Client: One arginine on the target, a nitroreductase family protein from Capnocytophaga, meets two helices of my 82-residue minibinder.

The target sequence: MQTLRDIITSRKSVFPPQYSGQPIPEEVLQEIITAANYAPNHKRTQPWRIKVHKGDEKERLGEELVRLYKKNVPAEQFSERKMNEIAQKAALSDVVLTINIHFSGKVPEWEEIAATAMAVQNMYLTCTAHGVGCYWGTPGFMFQLKDFLQLEDSEQCYGLFFMGMKE

The starting binder: QNLGIFELSNEELEKVLEAAYELAKKRFPKGSRQALKAEYFYNRAEEYLDDPGERDEFREMVLQFFIQEGEEFYEEAKRAAQ

The two are predicted to dock like this:
């Protein structure tokens, strides 16, 4: 029998090369995303805006991340190995979520970030309960995903949540 | 148990990972998970072998990769790295 204590104490970041390649069942994916909605959030702003990227859309996201790396990294700091690693994280994941935040103006922005982080923690715990590996990456250029993600003016991307079934 | 991976210097392990990547290109289909993993670990080594906060977890992931692919694959990569 799996307890809440077991889930919390076994939760860890599990990185894309550690995923099995088996697809996450759709029902499990929906449970993970739904868990975000139970995070506490001041004045019920519900600031998290989770977008799902899988299949061809995931591959296009990976290509955009590589494009942004090339655009933002000065030549003296550029690494082809790092660029290729960015592509491989998406390729080795079954699903990538983008974690976006809507800033309503009803509460201070740090509260919307905090509420979203609690929503992501709920997703981490739900992944753990179902044997789904996951980790939340926050690349320095994540804010430049806005146009690719077609985000509204009040929204901003705060990273990527890589997911895949564990071995 | 650990294939001696934690006893390798950073330089030795990076050479083994480079050799494993070259071997994987010949052995596994392009785009397969095995090929992608071998390439990933070689690429990640550049940043992570010297990072005090990440290096132990990185070596653990490398160990699990070689355990999964088999001791023979690891030993072949080691020989090629010499």
């Amino acid at each position: 029998m799996q307890t809440l204590r077991d889930i919390i104490t076994s939760r860890k970041s599990v990185f894309p090369p550690q995923y099995s390649g088996q697809p996450i069942p759709e029902e499990v994916l929906q449970e993970i995303i739904t868990a975000a909605n139970y995070a506490p959030n001041h004045k019920r702003t519900q600031p998290w805006r989770i977008k799902v990227h899988k299949g061809d859309e995931k591959e296009r996201l990976g290509e955009e991340l590589v494009r942004l790396y090339k655009k933002n990294v000065p030549a003296e700091q550029f690494s082809e190995r790092k660029m290729n690693e960015i592509a491989q994280k998406a390729a080795l994941s079954d699903v990538v979520l983008t974690i976006n935040i809507h800033f309503s103006g009803k509460v201070p922005e740090w509260e919307e970030i905090a509420a979203t982080a609690m929503a992501v923690q709920n997703m981490y715990l739900t992944c753990t309960a179902h044997g789904v590996g996951c980790y939340w990456g926050t690349p320095g250029f994540m804010f430049q995903l806005k146009d690719f993600l077609q985000l509204e003016d009040s929204e901003q991307c705060y990273g990527l949540f890589f997911m895949g079934m564990k071995e | 148990q650990n294939l001696g991976i934690f006893e390798l210097s950073n330089e030795e392990l990076e050479k083994v990972l480079e050799a494993a990547y070259e071997l994987a290109k010949k052995r596994f289909p392009k785009g397969s998970r095995q090929a992608l993993k071998a390439e990933y670990f070689y690429n990640r080594a550049e940043e992570y072998l010297d990072d005090p906060g990440e290096r132990d977890e990185f070596r653990e992931m490398v160990l699990q990769f070689f355990i999964q692919e088999g001791e023979e694959f690891y030993e072949e990569a080691k020989r090629a790295a010499q």

How do they fit together?

Consultant: That arginine is R81. Binder helix 2 runs past it and along the target's E85, Q88, L92 and P17, while helix 3 reaches the target's F15, Q18 and E167. All structures and binding effects here come from computation, not measurement.

Client: The starting binder is our parent sequence. What does N43R do, in helix 2?

Consultant: It is predicted to weaken binding greatly. Binder N43 lies against the target's R81 and E85 and hydrogen-bonds to Q88. Arginine leaves no reliable bound model, perhaps because a long cation fits badly beside R81.

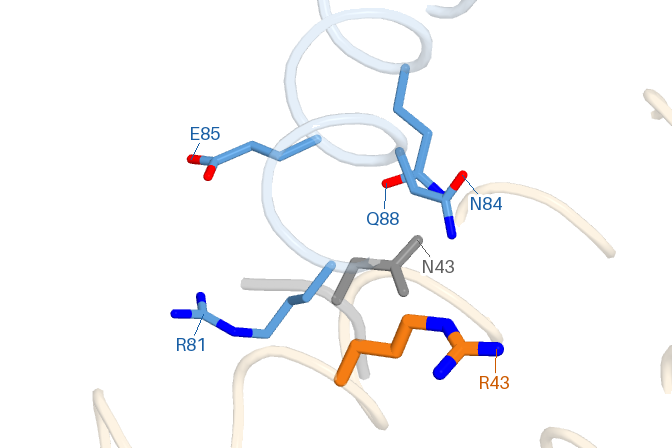
N43R near target R81, N84, E85 and Q88, with the old side chain gray, the new one orange and target residues blue. These views use one predicted model apiece and draw its polar contacts as dashes; the text follows the consensus of the predictions, so the two can differ.

Client: And R33K, earlier in that helix?

Consultant: This is a much poorer predicted binder. Binder R33 hydrogen-bonds to the target backbone at Y19 and L92 and rests on S20 and G21. The lysine variant cannot be placed with confidence, suggesting that positive charge alone is insufficient.

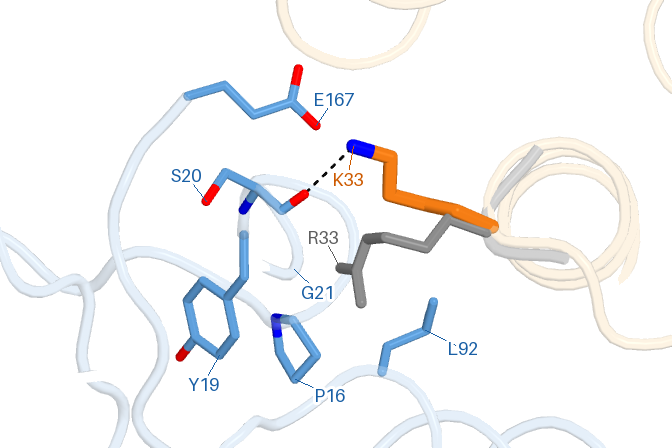
R33K near target Y19, S20, G21 and L92.

Client: What about R33Q?

Consultant: Glutamine is expected to enhance affinity, and it joins the parent sequence. It keeps both backbone bonds and adds packing against target L92, so a neutral amide seems to suit this spot. Binder K37 also gains a hydrogen bond to the backbone of target Y19.

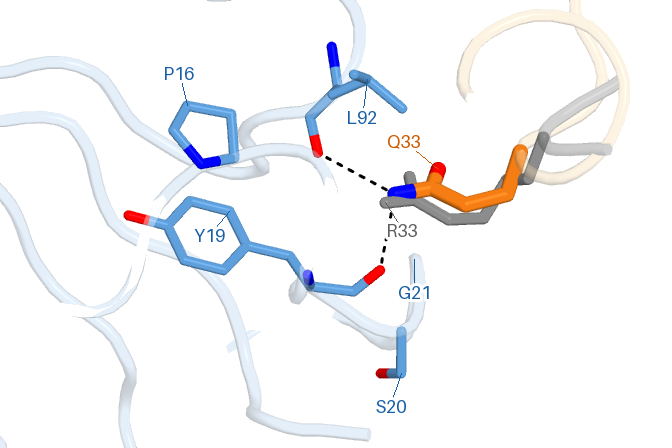
R33Q beside target Y19, S20, G21 and L92.

Client: How does E39Y fare, midway along helix 2?

Consultant: It gives a poorer predicted binder. Binder E39 hydrogen-bonds to target Q88, whereas tyrosine touches Q88 but bonds to N84. New bonds appear elsewhere, yet binder E14 loses its salt bridge to target R81, and binder K37 and Y40 lose bonds to target P17 and Q88. The ring may shift the interface unfavorably.

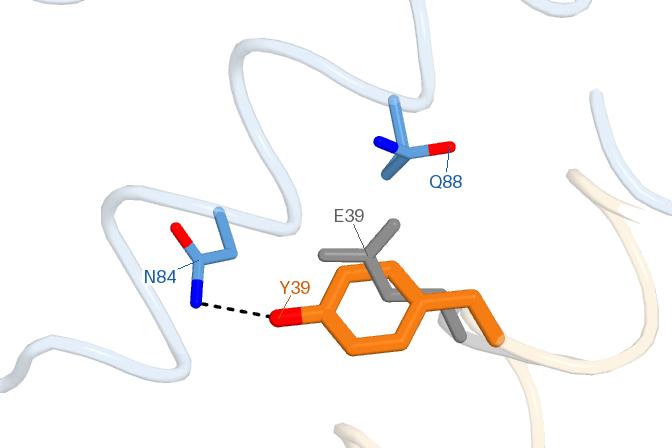
E39Y with target N84 and Q88.

Client: Suppose Q33G and Y40H come together?

Consultant: Expected affinity drops sharply, and no dependable complex emerges. Glycine removes the amide that holds the target backbone, while histidine replaces a larger ring lying among target P17, E85, Q88 and L92. This trial cannot apportion the blame.

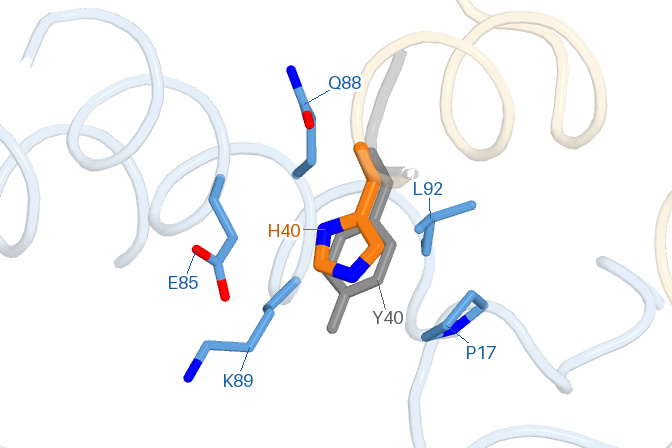
Y40H, laid onto the earlier design's pose, among target P17, E85, Q88, K89 and L92.

Client: Back at binder position 43, what does N43K do?

Consultant: It is predicted to weaken binding severely. Asparagine's hydrogen bond to target Q88 and contact with R81 give way to an uncertain placement of the whole binder. As with arginine, length or charge could be responsible.

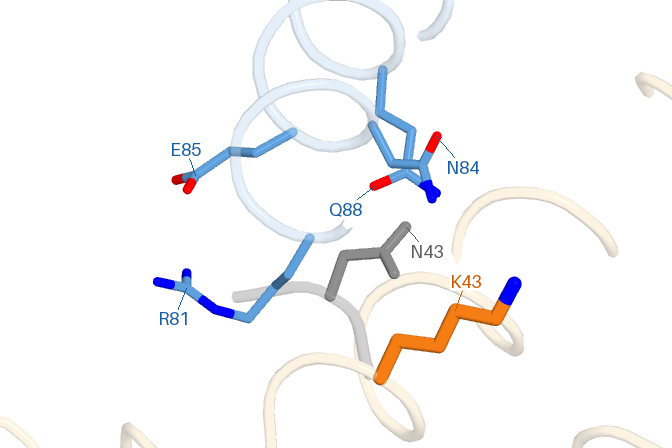
N43K near target R81, N84, E85 and Q88.

Client: What about L36R in helix 2 with M61N in helix 3?

Consultant: The pair makes a far poorer predicted binder, with no trustworthy bound structure. Binder L36 covers target A91 and L92, and binder M61 lies against target F15 and Q18. Both mutations replace hydrophobic packing with polar groups, and either might do the damage.

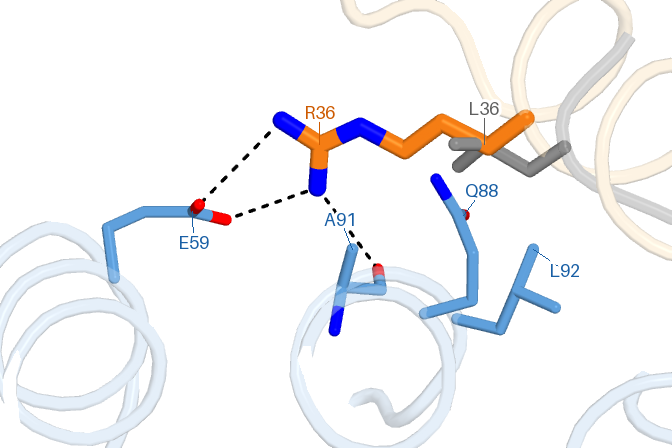
L36R near target E59, Q88, A91 and L92.

Client: And E39A together with Q68R, in helix 3?

Consultant: They are predicted to strengthen binding, and both enter the parent sequence. Alanine gives up the hydrogen bond to target Q88 and only grazes it. Arginine keeps glutamine's contact with target E167 and adds a salt bridge. Elsewhere, binder K37 and Y40 gain packing, while binder Q33 lets go of target L92. Neither mutation can take sole credit.

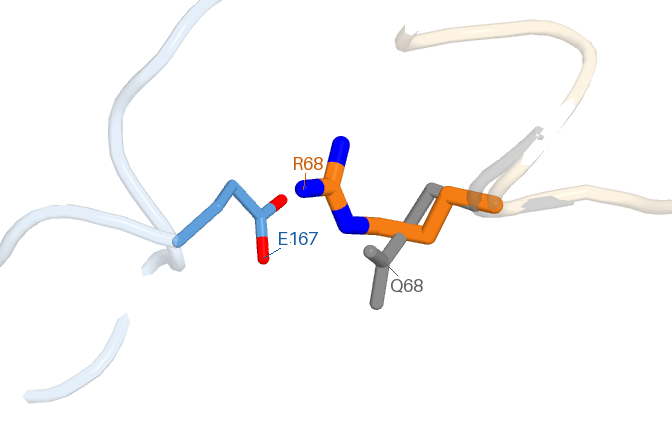
Q68R beside target E167.

Client: How do the helix 2 neighbors A45V and E46K do?

Consultant: Together they are expected to reduce affinity greatly, and the model finds no convincing arrangement. Binder A45 scarcely reaches target R81, while binder E46 lies against it and hydrogen-bonds to target S79. Charge reversal beside R81 is a plausible cause, though valine's bulk could contribute.

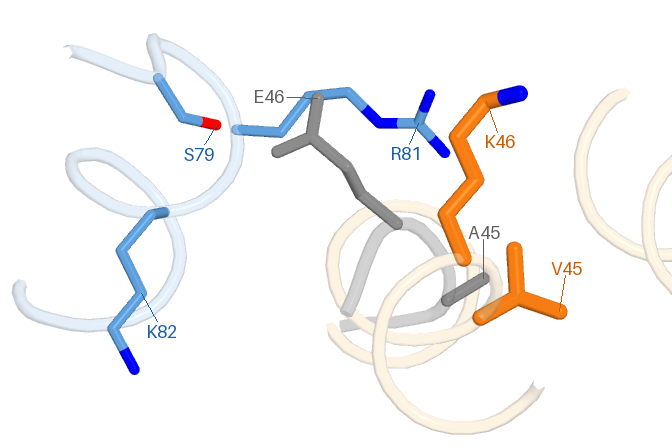
E46K and A45V near target S79, R81 and K82.

Client: What does M61Q do alone?

Consultant: It is predicted to weaken binding. Glutamine keeps methionine's contact with target Q18 but loses F15, whose aromatic ring probably prefers a nonpolar partner. Binder Q33 also loses its bond to the backbone of target Y19.

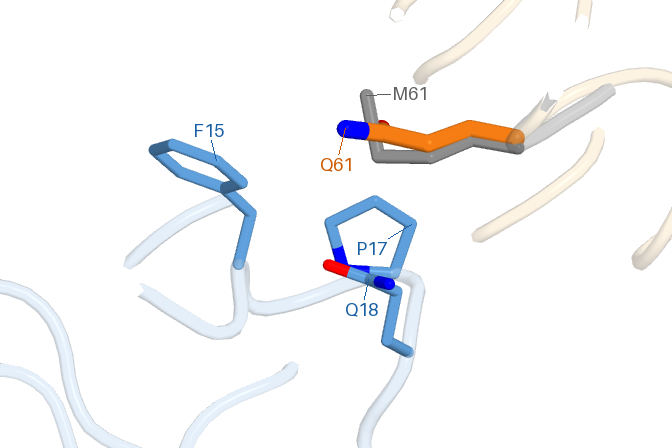
M61Q with target F15, P17 and Q18.

Client: And R44N, in helix 2?

Consultant: That is a much poorer predicted binder. Binder R44 forms a salt bridge with target E85 but sits near the target's positive K82 and K89. Asparagine merely touches E85. Elsewhere, target R81 trades its salt bridge with binder E14 for one with E46, and the backbone of binder Y40 loses its bond to target Q88. Those rearrangements may matter.

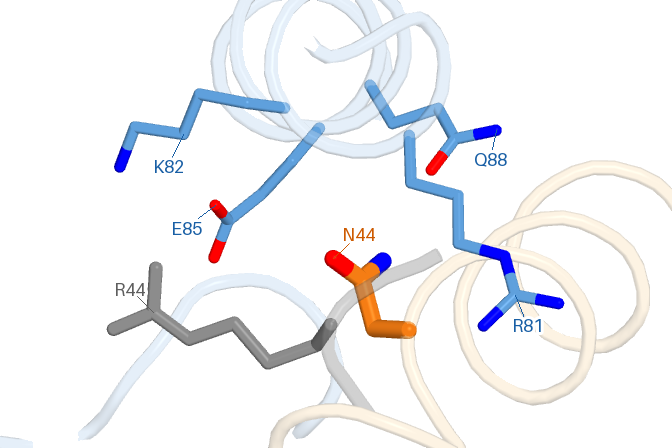
R44N near target R81, K82, E85 and Q88.

Client: How does an aromatic mutation, N43Y, fare?

Consultant: Expected affinity falls steeply, with no credible docking. Tyrosine is uncharged, so repulsion cannot explain every loss here. It may be too large for asparagine's place between target R81 and Q88.

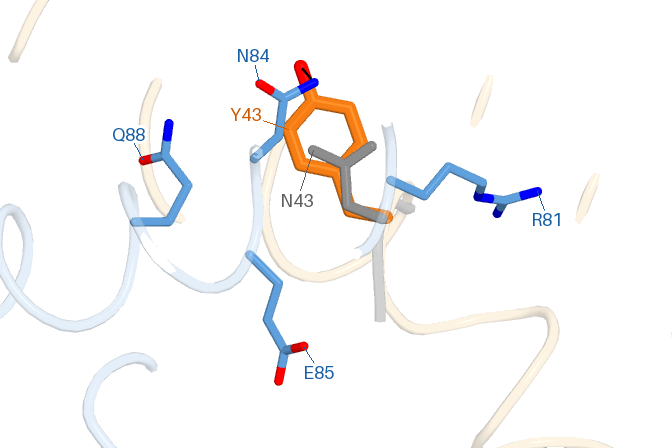
N43Y beside target R81, N84, E85 and Q88.

Client: And N43W?

Consultant: Tryptophan is also predicted to weaken binding greatly, leaving the complex unresolved. All these replacements exceed asparagine in size, which suggests that bonding to target Q88 from here takes a compact side chain.

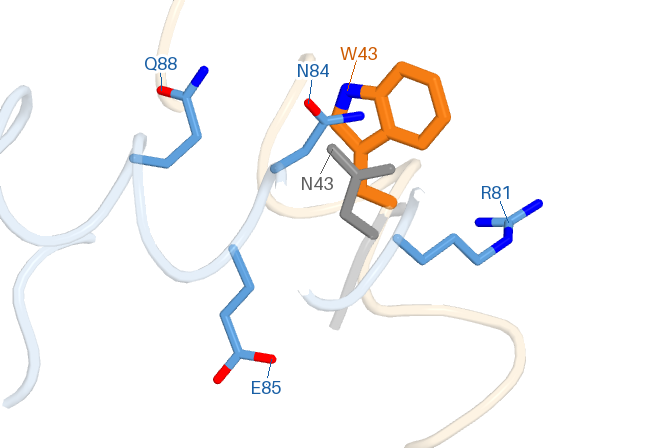
N43W among target R81, N84, E85 and Q88.

Client: What happens with A45T?

Consultant: Predicted binding is essentially unchanged, so the parent sequence keeps alanine. Threonine turns a marginal contact with target R81 into a hydrogen bond, which may only repay the cost of displacing water.

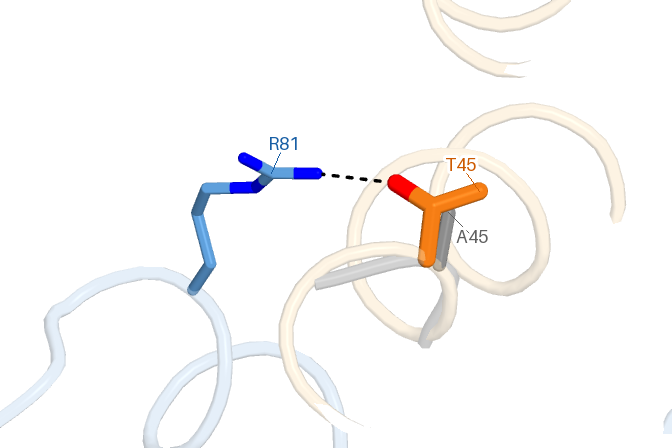
A45T beside target R81.

Client: What about L63Q with R68Q, both in helix 3?

Consultant: Expected affinity stays about level, and neither is kept. Binder position 63 has no persistent target contact with either residue. Glutamine at 68 still touches target E167 without the salt bridge, while binder Q33 regains target L92. The bridge thus seems dispensable, although the other changes could mask its loss.

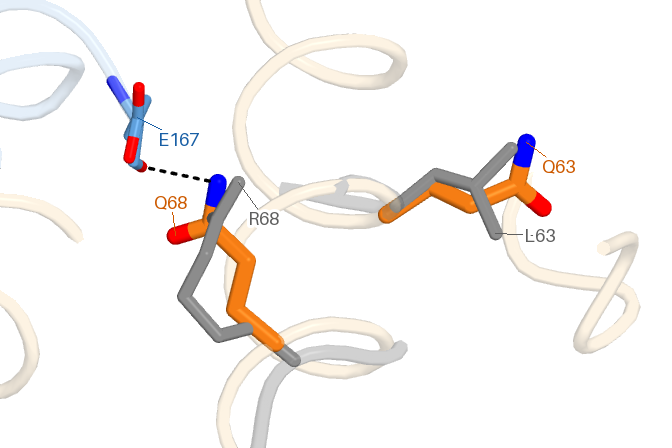
R68Q and L63Q, with target E167.

Client: And R44A?

Consultant: It is predicted to strengthen binding greatly, and it is carried forward. Alanine still touches target E85, giving up the salt bridge but removing a positive charge near target K82 and K89. Binder Q33 regains its hold on target L92. Asparagine did all that too, so charge relief cannot be the whole explanation. Alanine, however, preserves the bonds from binder E14 and Y40 to target R81 and Q88, perhaps because it is small and favors a helix.

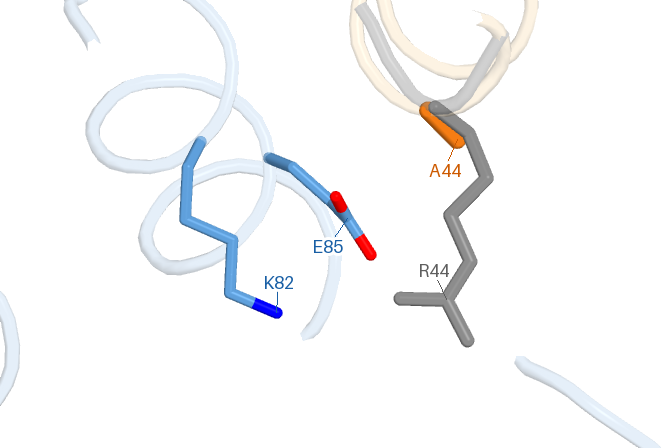
R44A near target K82 and E85.

Client: Which design comes out best overall?

Consultant: The one carrying R33Q, E39A, R44A and Q68R, a far better predicted binder than the start, with a confidently modelled interface.

Its sequence: QNLGIFELSNEELEKVLEAAYELAKKRFPKGSQQALKAAYFYNAAEEYLDDPGERDEFREMVLQFFIREGEEFYEEAKRAAQ

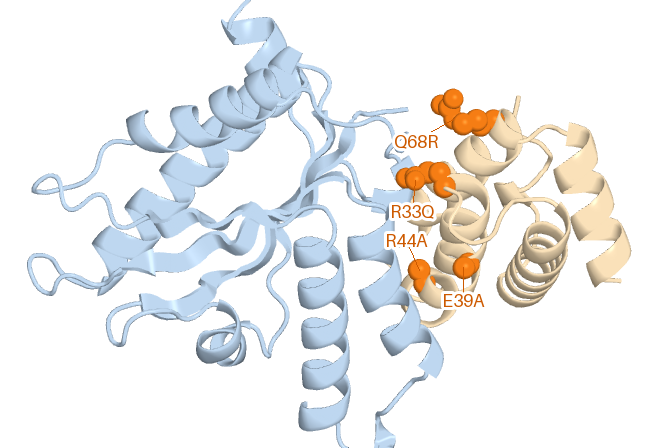
The final complex, with the target pale blue, the binder pale orange and side chains that differ from the start as orange spheres.

Client: What does this target want from a binder?

Consultant: The predictions favor an interface carried by binder helix 2, with glutamine at 33 bonding to the target backbone, compact asparagine at 43 bonding to target Q88, and alanine at 44 against target E85. On helix 3, they prefer methionine at 61 to glutamine for covering target F15.

They also support keeping the binder's hydrophobic L36, aromatic Y40 and acidic E46, though these are changed only in pairs. Binder A39 and R68 help as a pair, with their separate contributions uncertain.

They disfavor large side chains at binder position 43, lysine at 33, tyrosine at 39 and asparagine at 44. An added hydrogen bond or salt bridge does not by itself promise higher predicted affinity, and fitting without disturbing neighboring contacts seems to matter more.